A binder for this site has to satisfy two kinds of chemistry at once. The target, an HTH hxlR-type domain-containing protein, presents polar, arginine-rich helices beside short strands and a largely nonpolar loop of prolines and valine. The binder is a helical minibinder of 63 residues. All structures and binding changes described here come from computation, and none from experiment.

Target sequence: MSKVKHSRFNCSPGCSVEAAIGLLDGKWKCIVLWHLLKLKVMRFNEIRKSIPNVTQRMLTNQLRELEQDGLIIRTVYPQVPPKVEYQLSELGQSLEPILVALKEWGDTHIGLYGKPHQQDVIELEAEVK

Starting binder sequence: SPALEEALEKYMEEVAEELRKELKAQGIKSAKDVDYDKLMDKILEIFDGDEELAKEVIKKIFQ

Modelled complex:
């Protein structure tokens, strides 16, 4: 019947928003999901290298939670040395419009400047009504 | 498969032996002086994030 009770959340009308945010809550989860959205299939070590400040142990914990929540699929290839690949599940892929909206909101309102391979230059752009 | 399991076990023993030698070369004399986070990070990199295999390697290093 019901999978999740409101006992974990603060109010009934907002519980779906709170629950959804909880699936993305973590230092690295949105970044991992974004990379997998763009690159489709990545090995553990490829994901690790794409996020310069994450340790292997931190990334393993975040990936485990994402897998437990059904957002990513972990594939282990039986070989030596081991090969472990990740990709978005169907549920994880359904987050694309939300992740894009978050990126666009951040681009517009947080003042991030997206020039690749350049020094971080913080520049406030004029808003357009 | 039994052949793959045997190959993995042998590889884990080889990695554990190499890491034991590195710890000894660093002057680490007992398990209590080991930086376990750093060691685990190194093992996870070698095993492409496979936590269960990495835990087995840790056990082999200190047995």
């Amino acid at each position: 019947m019901s999978k999740v009770k409101h006992s974990r959340f603060n109010c009934s009308p907002g519980c779906s928003v709170e629950a959804a945010i909880g699936l993305l809550d973590g230092k690295w989860k949105c970044i991992v999901l974004w990379h997998l959205l763009k690159l489709k299939v990545m090995r553990f070590n490829e994901i690790r290298k794409s996020i310069p400040n994450v340790t292997q142990r931190m990334l393993t914990n975040q990936l485990r939670e994402l897998e437990q929540d059904g957002l990513i699929i972990r594939t282990v290839y039986p070989q030596v040395p081991p090969k472990v690949e990740y990709q978005l599940s169907e549920l994880g892929q359904s987050l694309e419009p939300i992740l894009v909206a978050l990126k666009e909101w951040g681009d517009t309102h947080i003042g991030l400047y997206g020039k690749p391979h350049q020094q971080d230059v913080i520049e406030l752009e004029a808003e357009v009504k | 498969s039994p052949a793959l399991e045997e190959a993995l076990e042998k590889y884990m023993e080889e990695v554990a032996e190499e890491l034991r030698k590195e710890l000894k070369a660093q002057g680490i004399k007992s398990a209590k002086d080991v930086d376990y986070d750093k060691l685990m990070d190194k093992i996870l990199e070698i095993f492409d994030g496979d936590e269960e295999l990495a835990k087995e390697v840790i056990k082999k290093i200190f047995q």

At the outset, the binder's first helix lies along the target's loop from Pro78 to Pro82. Its second helix meets the target's Asn45, Gln56 and Arg57, and the following loop places binder Asp48 against the target's Arg43, Asn45, Lys83 and Val84. The third helix reaches the target's Thr60, Arg64 and Pro82. Each design is made from, and compared with, the best one so far, called the template. Substitutions are always in the binder.

The first design changes Tyr11 to Gln. The tyrosine, in the first helix, rests against the target's Val80 and Pro81. One would expect this variant to bind much more weakly than the template. It has no reliably modelled position on the target, perhaps because a small, flexible amide cannot replace an aromatic face against nonpolar residues. Tyr11 stays.

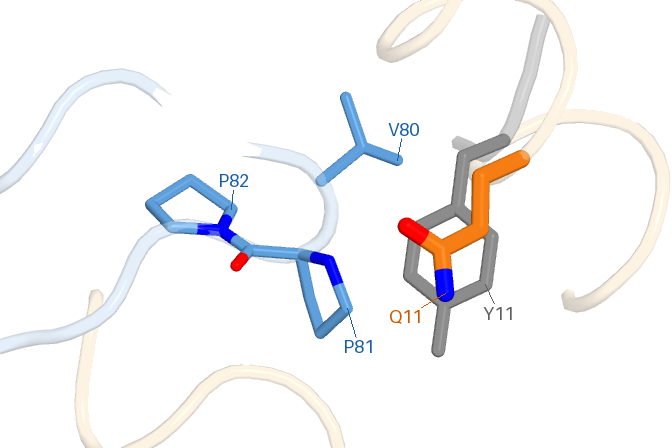
Tyr11 to Gln beside the target's Val80, Pro81 and Pro82, with the old side chain gray, the new one orange and target residues blue. The close-ups each come from a single predicted structure, whose polar contacts are dashed; the text follows the consensus of the predictions, so the two can differ.

Tyr11 to Trp puts a larger ring system in place of the same tyrosine over the target's Val80 and Pro81. The predicted grip is looser than before. Tryptophan keeps those contacts and reaches the target's Pro82 as well, so lost contacts do not explain the result. Its shape may simply suit the loop less well, and the template is unchanged.

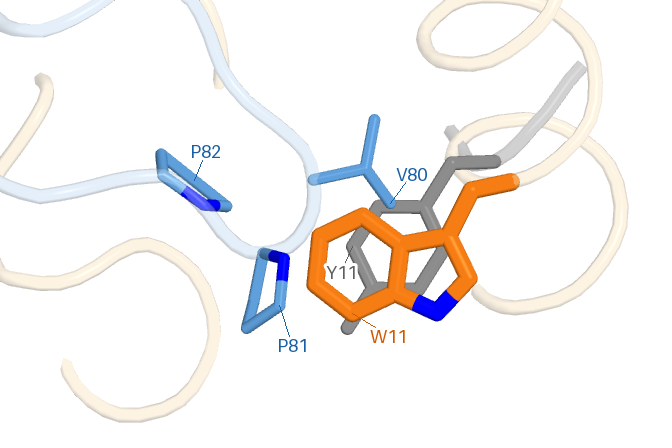
Tyr11 to Trp, shown with the target's Val80, Pro81 and Pro82.

In the second helix, Asp41 to Ala removes a carboxylate that lies against the target's Gln56 and hydrogen-bonds to the backbone of its Arg57. The result is predicted to be about as tight a binder as the template. Alanine still touches Gln56, but the hydrogen bond goes, as does binder Glu45's contact with Gln56. These interactions seem to add little here, and the substitution is not adopted.

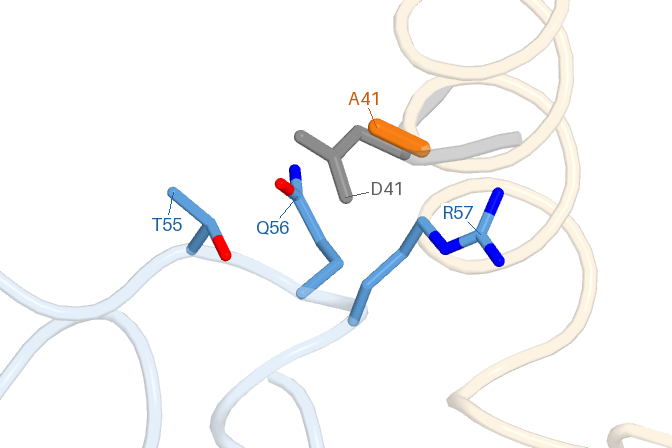
Asp41 to Ala, shown with the target's Thr55, Gln56 and Arg57.

Tyr11 to Arg replaces the ring on the target's Val80 and Pro81 with a long, positively charged side chain. In this variant, the binder's computed hold is weaker. No dependable binding arrangement emerges. Taken with glutamine and tryptophan, this suggests that the loop prefers an uncharged ring of about tyrosine's size, and Tyr11 is retained.

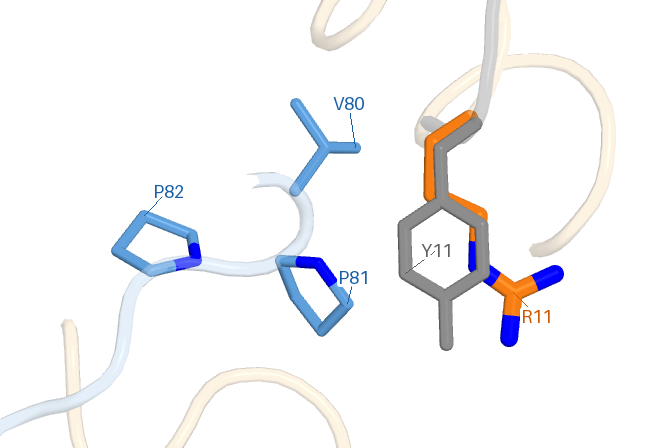
Tyr11 to Arg, shown with the target's Val80, Pro81 and Pro82.

Leu53 to Arg alters a third-helix residue that sits against the target's Pro82. One would expect this design to bind more tightly than the template. The arginine makes no lasting contact with the target, but the backbone of binder Gly49 gains a hydrogen bond to the target's Arg74, while binder Asp48 loses its side-by-side contact with Val84. The benefit may be indirect, through a small resettling of the binder's loop. This design becomes the template.

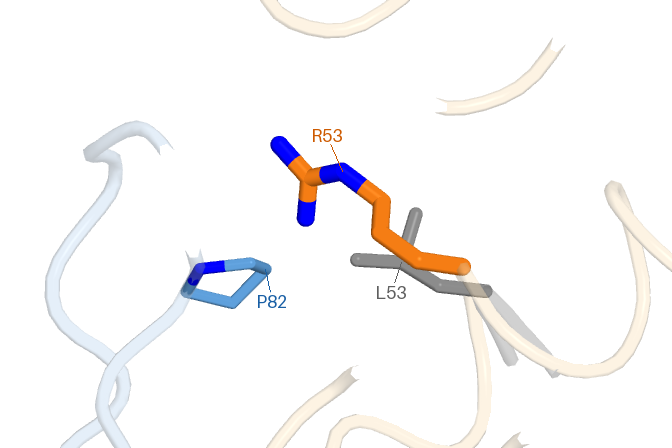
Leu53 to Arg, shown with the target's Pro82.

Asp37 to Tyr changes a second-helix residue that lies against the target's Arg57, forms a salt bridge with it and hydrogen-bonds to it through the binder's backbone. The modelled grip is essentially no tighter or looser than before. Tyrosine keeps the close contact and the backbone bond but loses the salt bridge. That charge pair may be dispensable, or a ring against arginine may compensate for it. The template keeps Asp37.

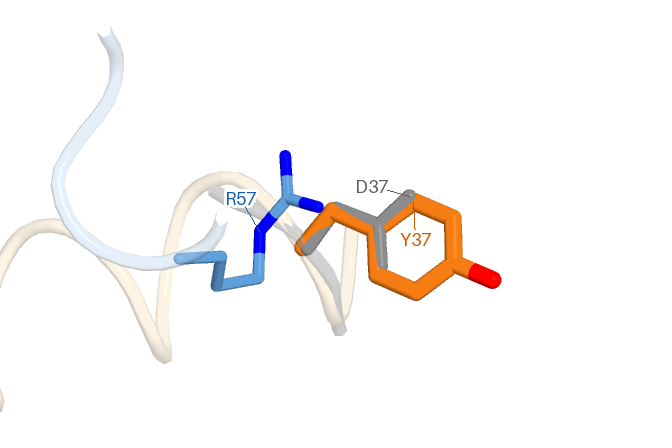
Asp37 to Tyr, shown with the target's Arg57.

Next comes Glu51 to Trp, in the third helix, where the glutamate touches the target's Thr60 and forms a salt bridge with its Arg64. The result is a looser predicted binder than the template. Tryptophan still meets Thr60 but has no charge to pair with Arg64, which is the likely cost. The substitution is dropped.

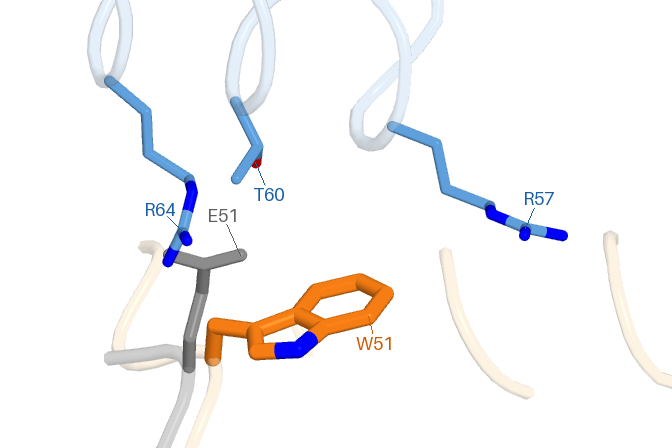
Glu51 to Trp, shown with the target's Arg57, Thr60 and Arg64.

Asp50 to Asn neutralizes a loop residue that only grazes the target's Arg74, Val76, Pro82 and Val84. In this variant, the predicted hold is stronger. Asparagine stays in faint contact with all of these except Pro82, and binder Tyr11 loses touch with the target's Pro81, so the contacts offer no explanation. One possibility is that a neutral amide is easier than a charge to shield from water beside the valines. Asn50 joins Arg53 in the template.

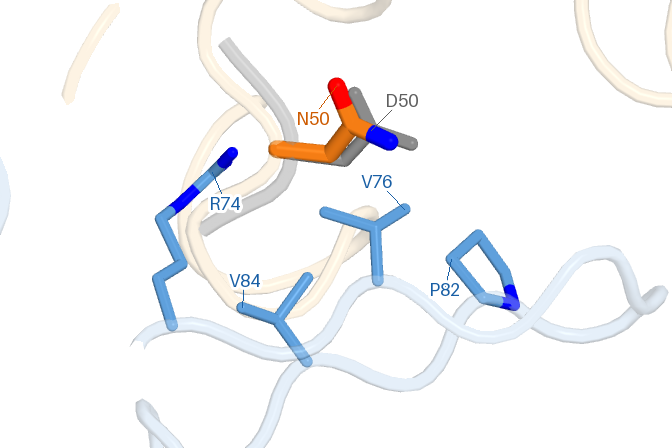
Asp50 to Asn, shown with the target's Arg74, Val76, Pro82 and Val84.

Asn50 to Tyr is then combined with Val57 to Ala. The asparagine brushes the target's Arg74, Val76 and Val84, while binder Val57, in the third helix, has no persistent contact with the target. One would expect the pair to bind far more weakly than the template. The variant cannot be placed on the target with confidence. A bulky ring might crowd the loop, or a smaller residue might loosen the helix, and this design alone cannot distinguish the two. Neither is kept.

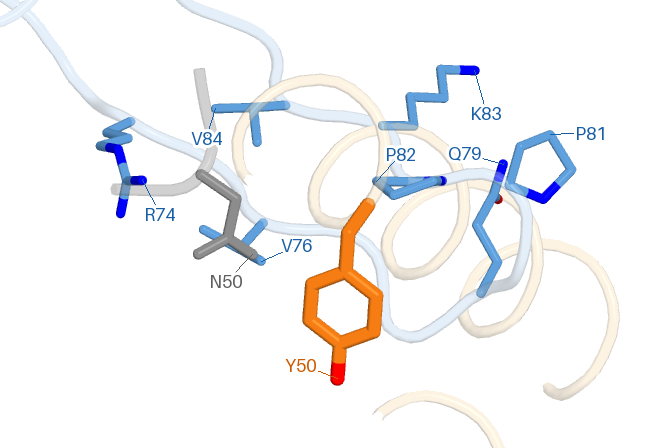
Asn50 to Tyr, laid onto the template's pose, with target residues including Arg74, Val76, Pro82 and Val84.

Another design pairs Glu6 to Lys with Asn50 to Tyr. Glu6, in the first helix, does not engage the target, and Asn50 lightly touches its Arg74, Val76 and Val84. The computed grip is much looser than before. Lys6 also stays clear of the target, while Tyr50 presses against Val76 and Pro82, and binder Tyr11 regains Pro81. In the second helix, however, Asp37 loses its close contact and backbone bond with the target's Arg57, and Asp41 its contact with Gln56. The ring may lever that helix away, although the charge reversal could also contribute. The template stands.

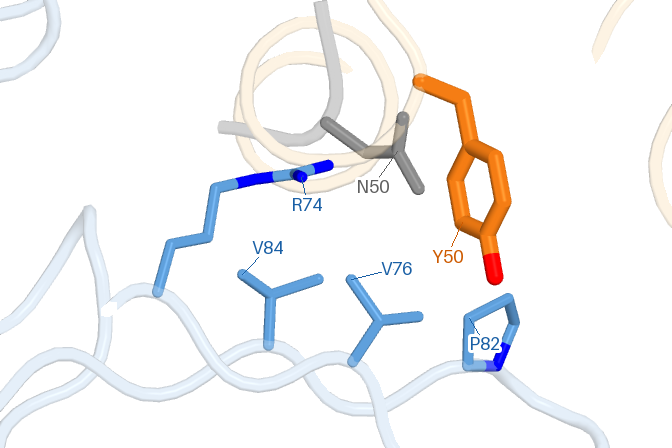
Asn50 to Tyr, shown with the target's Arg74, Val76, Pro82 and Val84.

Val57 to Ala is now evaluated alone, shortening a binder side chain that has no regular partner on the target. The result is predicted to bind about as tightly as the template. Alanine likewise makes no contact, though binder Asp41 gains a hydrogen bond to the backbone of the target's Gln56. This tolerance points to Tyr50 as the likelier cause of the loss when the two are combined. Val57 remains.

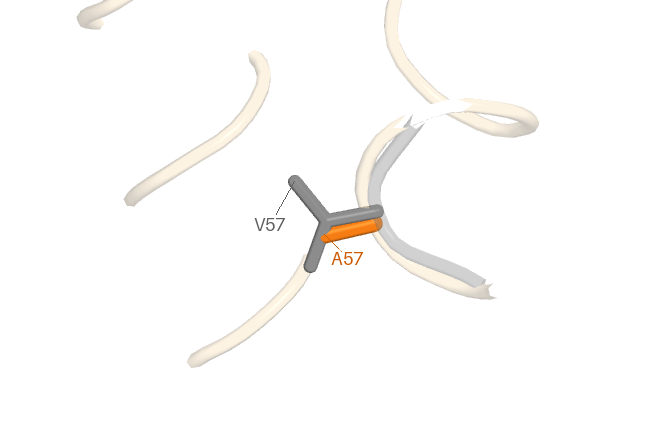
Val57 to Ala, with the old binder laid onto the new pose and no target residue near enough to draw.

Leu44 to Lys introduces a charge where the second helix's leucine nestles against the target's Gln56 and Arg57. In this variant, the predicted hold is far weaker. No credible bound arrangement is found. Leucine probably covers the hydrocarbon portions of those side chains, whereas lysine would bring a partly buried positive charge next to an arginine. Leu44 is retained.

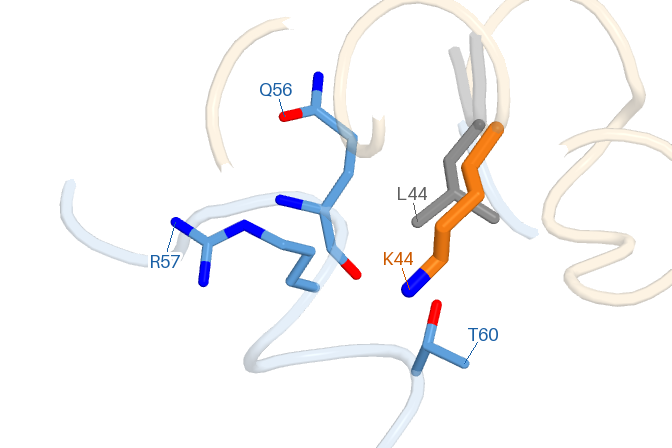
Leu44 to Lys, laid onto the template's pose, with the target's Gln56, Arg57 and Thr60.

Leu8 to Ile is made together with Asp41 to Glu. Leu8, in the first helix, touches the target's Val80. Asp41 by now lies against the target's Gln56 and Arg57, holding the latter by a salt bridge and a hydrogen bond to its backbone. One would expect this variant to bind much more weakly than the template.

Ile8 meets Pro78 instead of Val80, and Glu41 gives up Arg57, touching Gln56 and bonding to it through the binder's backbone. Binder Glu45 gains a salt bridge to the target's Arg48, but Leu4 loses the target's Gln79, and Met40's contact and Asp37's backbone bond with Arg57 disappear. Both helices appear to shift, and neither substitution can be singled out. Both are discarded.

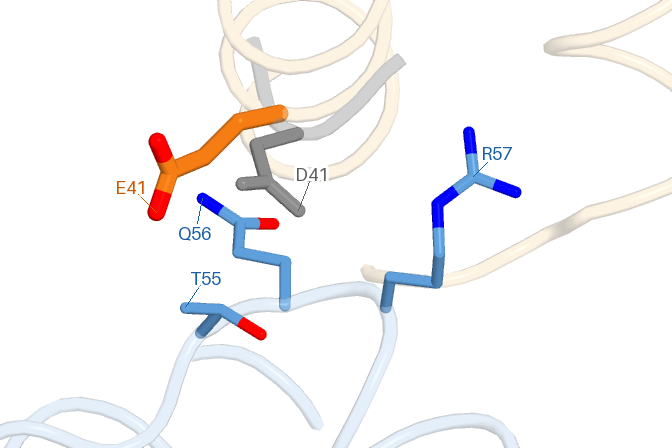
Asp41 to Glu, shown with the target's Thr55, Gln56 and Arg57.

Tyr11 to Gln is next paired with Asp41 to Glu. In this template the tyrosine covers the target's Val80 and Pro82, and the aspartate engages its Gln56 and Arg57. The modelled grip is far looser than before. The binder has no well-defined position on the target. Gln11 alone has a similar effect in the starting binder, so this says little about Glu41. Neither is carried forward.

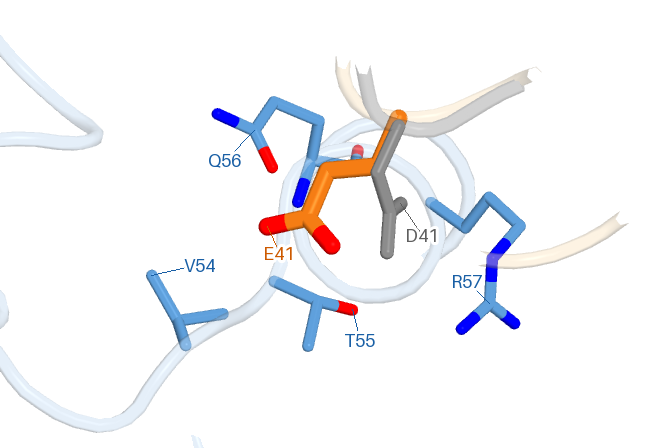
Asp41 to Glu, laid onto the template's pose, with the target's Val54, Thr55, Gln56 and Arg57.

Leu4 to Val and Glu51 to Asp shorten side chains in the first and third helices. Leu4 contacts the target's Pro78 and Gln79, while Glu51 touches its Thr60 and pairs with Arg64. The result is a tighter predicted binder than the template. Val4 keeps only Pro78. Asp51 retains both of its partners and adds a salt bridge to the target's Arg74. An acid shared between arginines is a plausible source of the gain, but neither substitution is tested alone. Both enter the template.

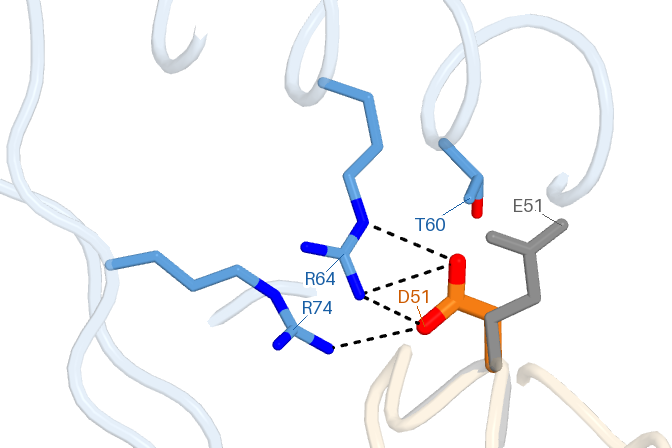
Glu51 to Asp, shown with the target's Thr60, Arg64 and Arg74.

Met40 to Ala trims a second-helix side chain that lies against the target's Arg57. In this variant, the computed hold is about the same. Alanine still touches Arg57. Binder Asp41 gains a hydrogen bond to the backbone of the target's Gln56, while Glu45 loses its hydrogen bond to that residue. Methionine's length appears unnecessary, but the template keeps it.

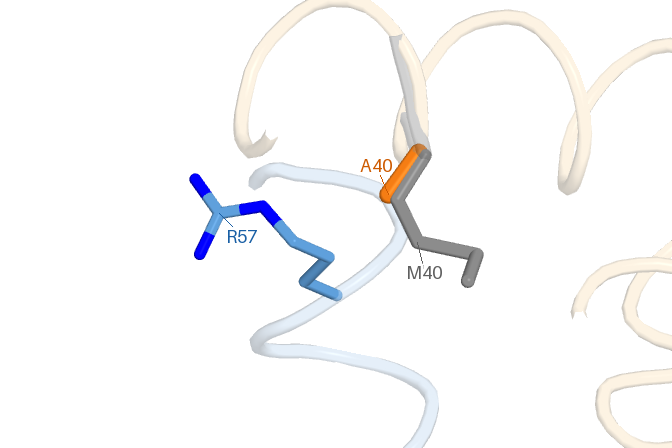
Met40 to Ala, shown with the target's Arg57.

The best design overall carries Leu4 to Val, Asp50 to Asn, Glu51 to Asp and Leu53 to Arg. Its interface is modelled with confidence, and it is predicted to bind far more tightly than the starting binder.

Final binder sequence: SPAVEEALEKYMEEVAEELRKELKAQGIKSAKDVDYDKLMDKILEIFDGNDERAKEVIKKIFQ

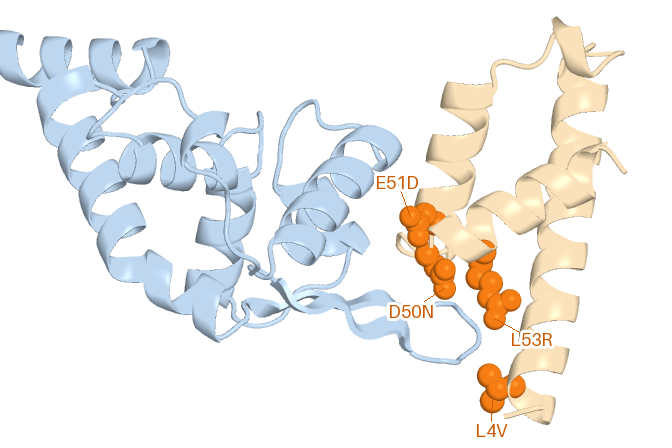
The whole final complex, with the target pale blue, the binder pale orange and side chains that differ from the start as orange spheres.

For this target, the predictions favor nonpolar anchors combined with well-placed acids. Binder position 11 is best served by tyrosine over the target's Val80 and Pro82, and position 44 by leucine against its Gln56 and Arg57. Position 51 favors an acid near the target's Arg64, and aspartate there also reaches Arg74. The binder's loop does best with a small, neutral amide at 50, and arginine is preferred to leucine at nearby 53. Binder Asp48, bonded to the target's Arg43, Asn45 and Val84, looks central too, as do Glu45 and Phe47, but none of these is varied.

Binder positions 37, 40, 41 and 57 each tolerate a substitution with little predicted change. The models argue against glutamine, arginine or tryptophan at 11, lysine at 44 and tryptophan at 51. Tyrosine at 50 and glutamate at 41 also call for caution, though both are seen only alongside other substitutions.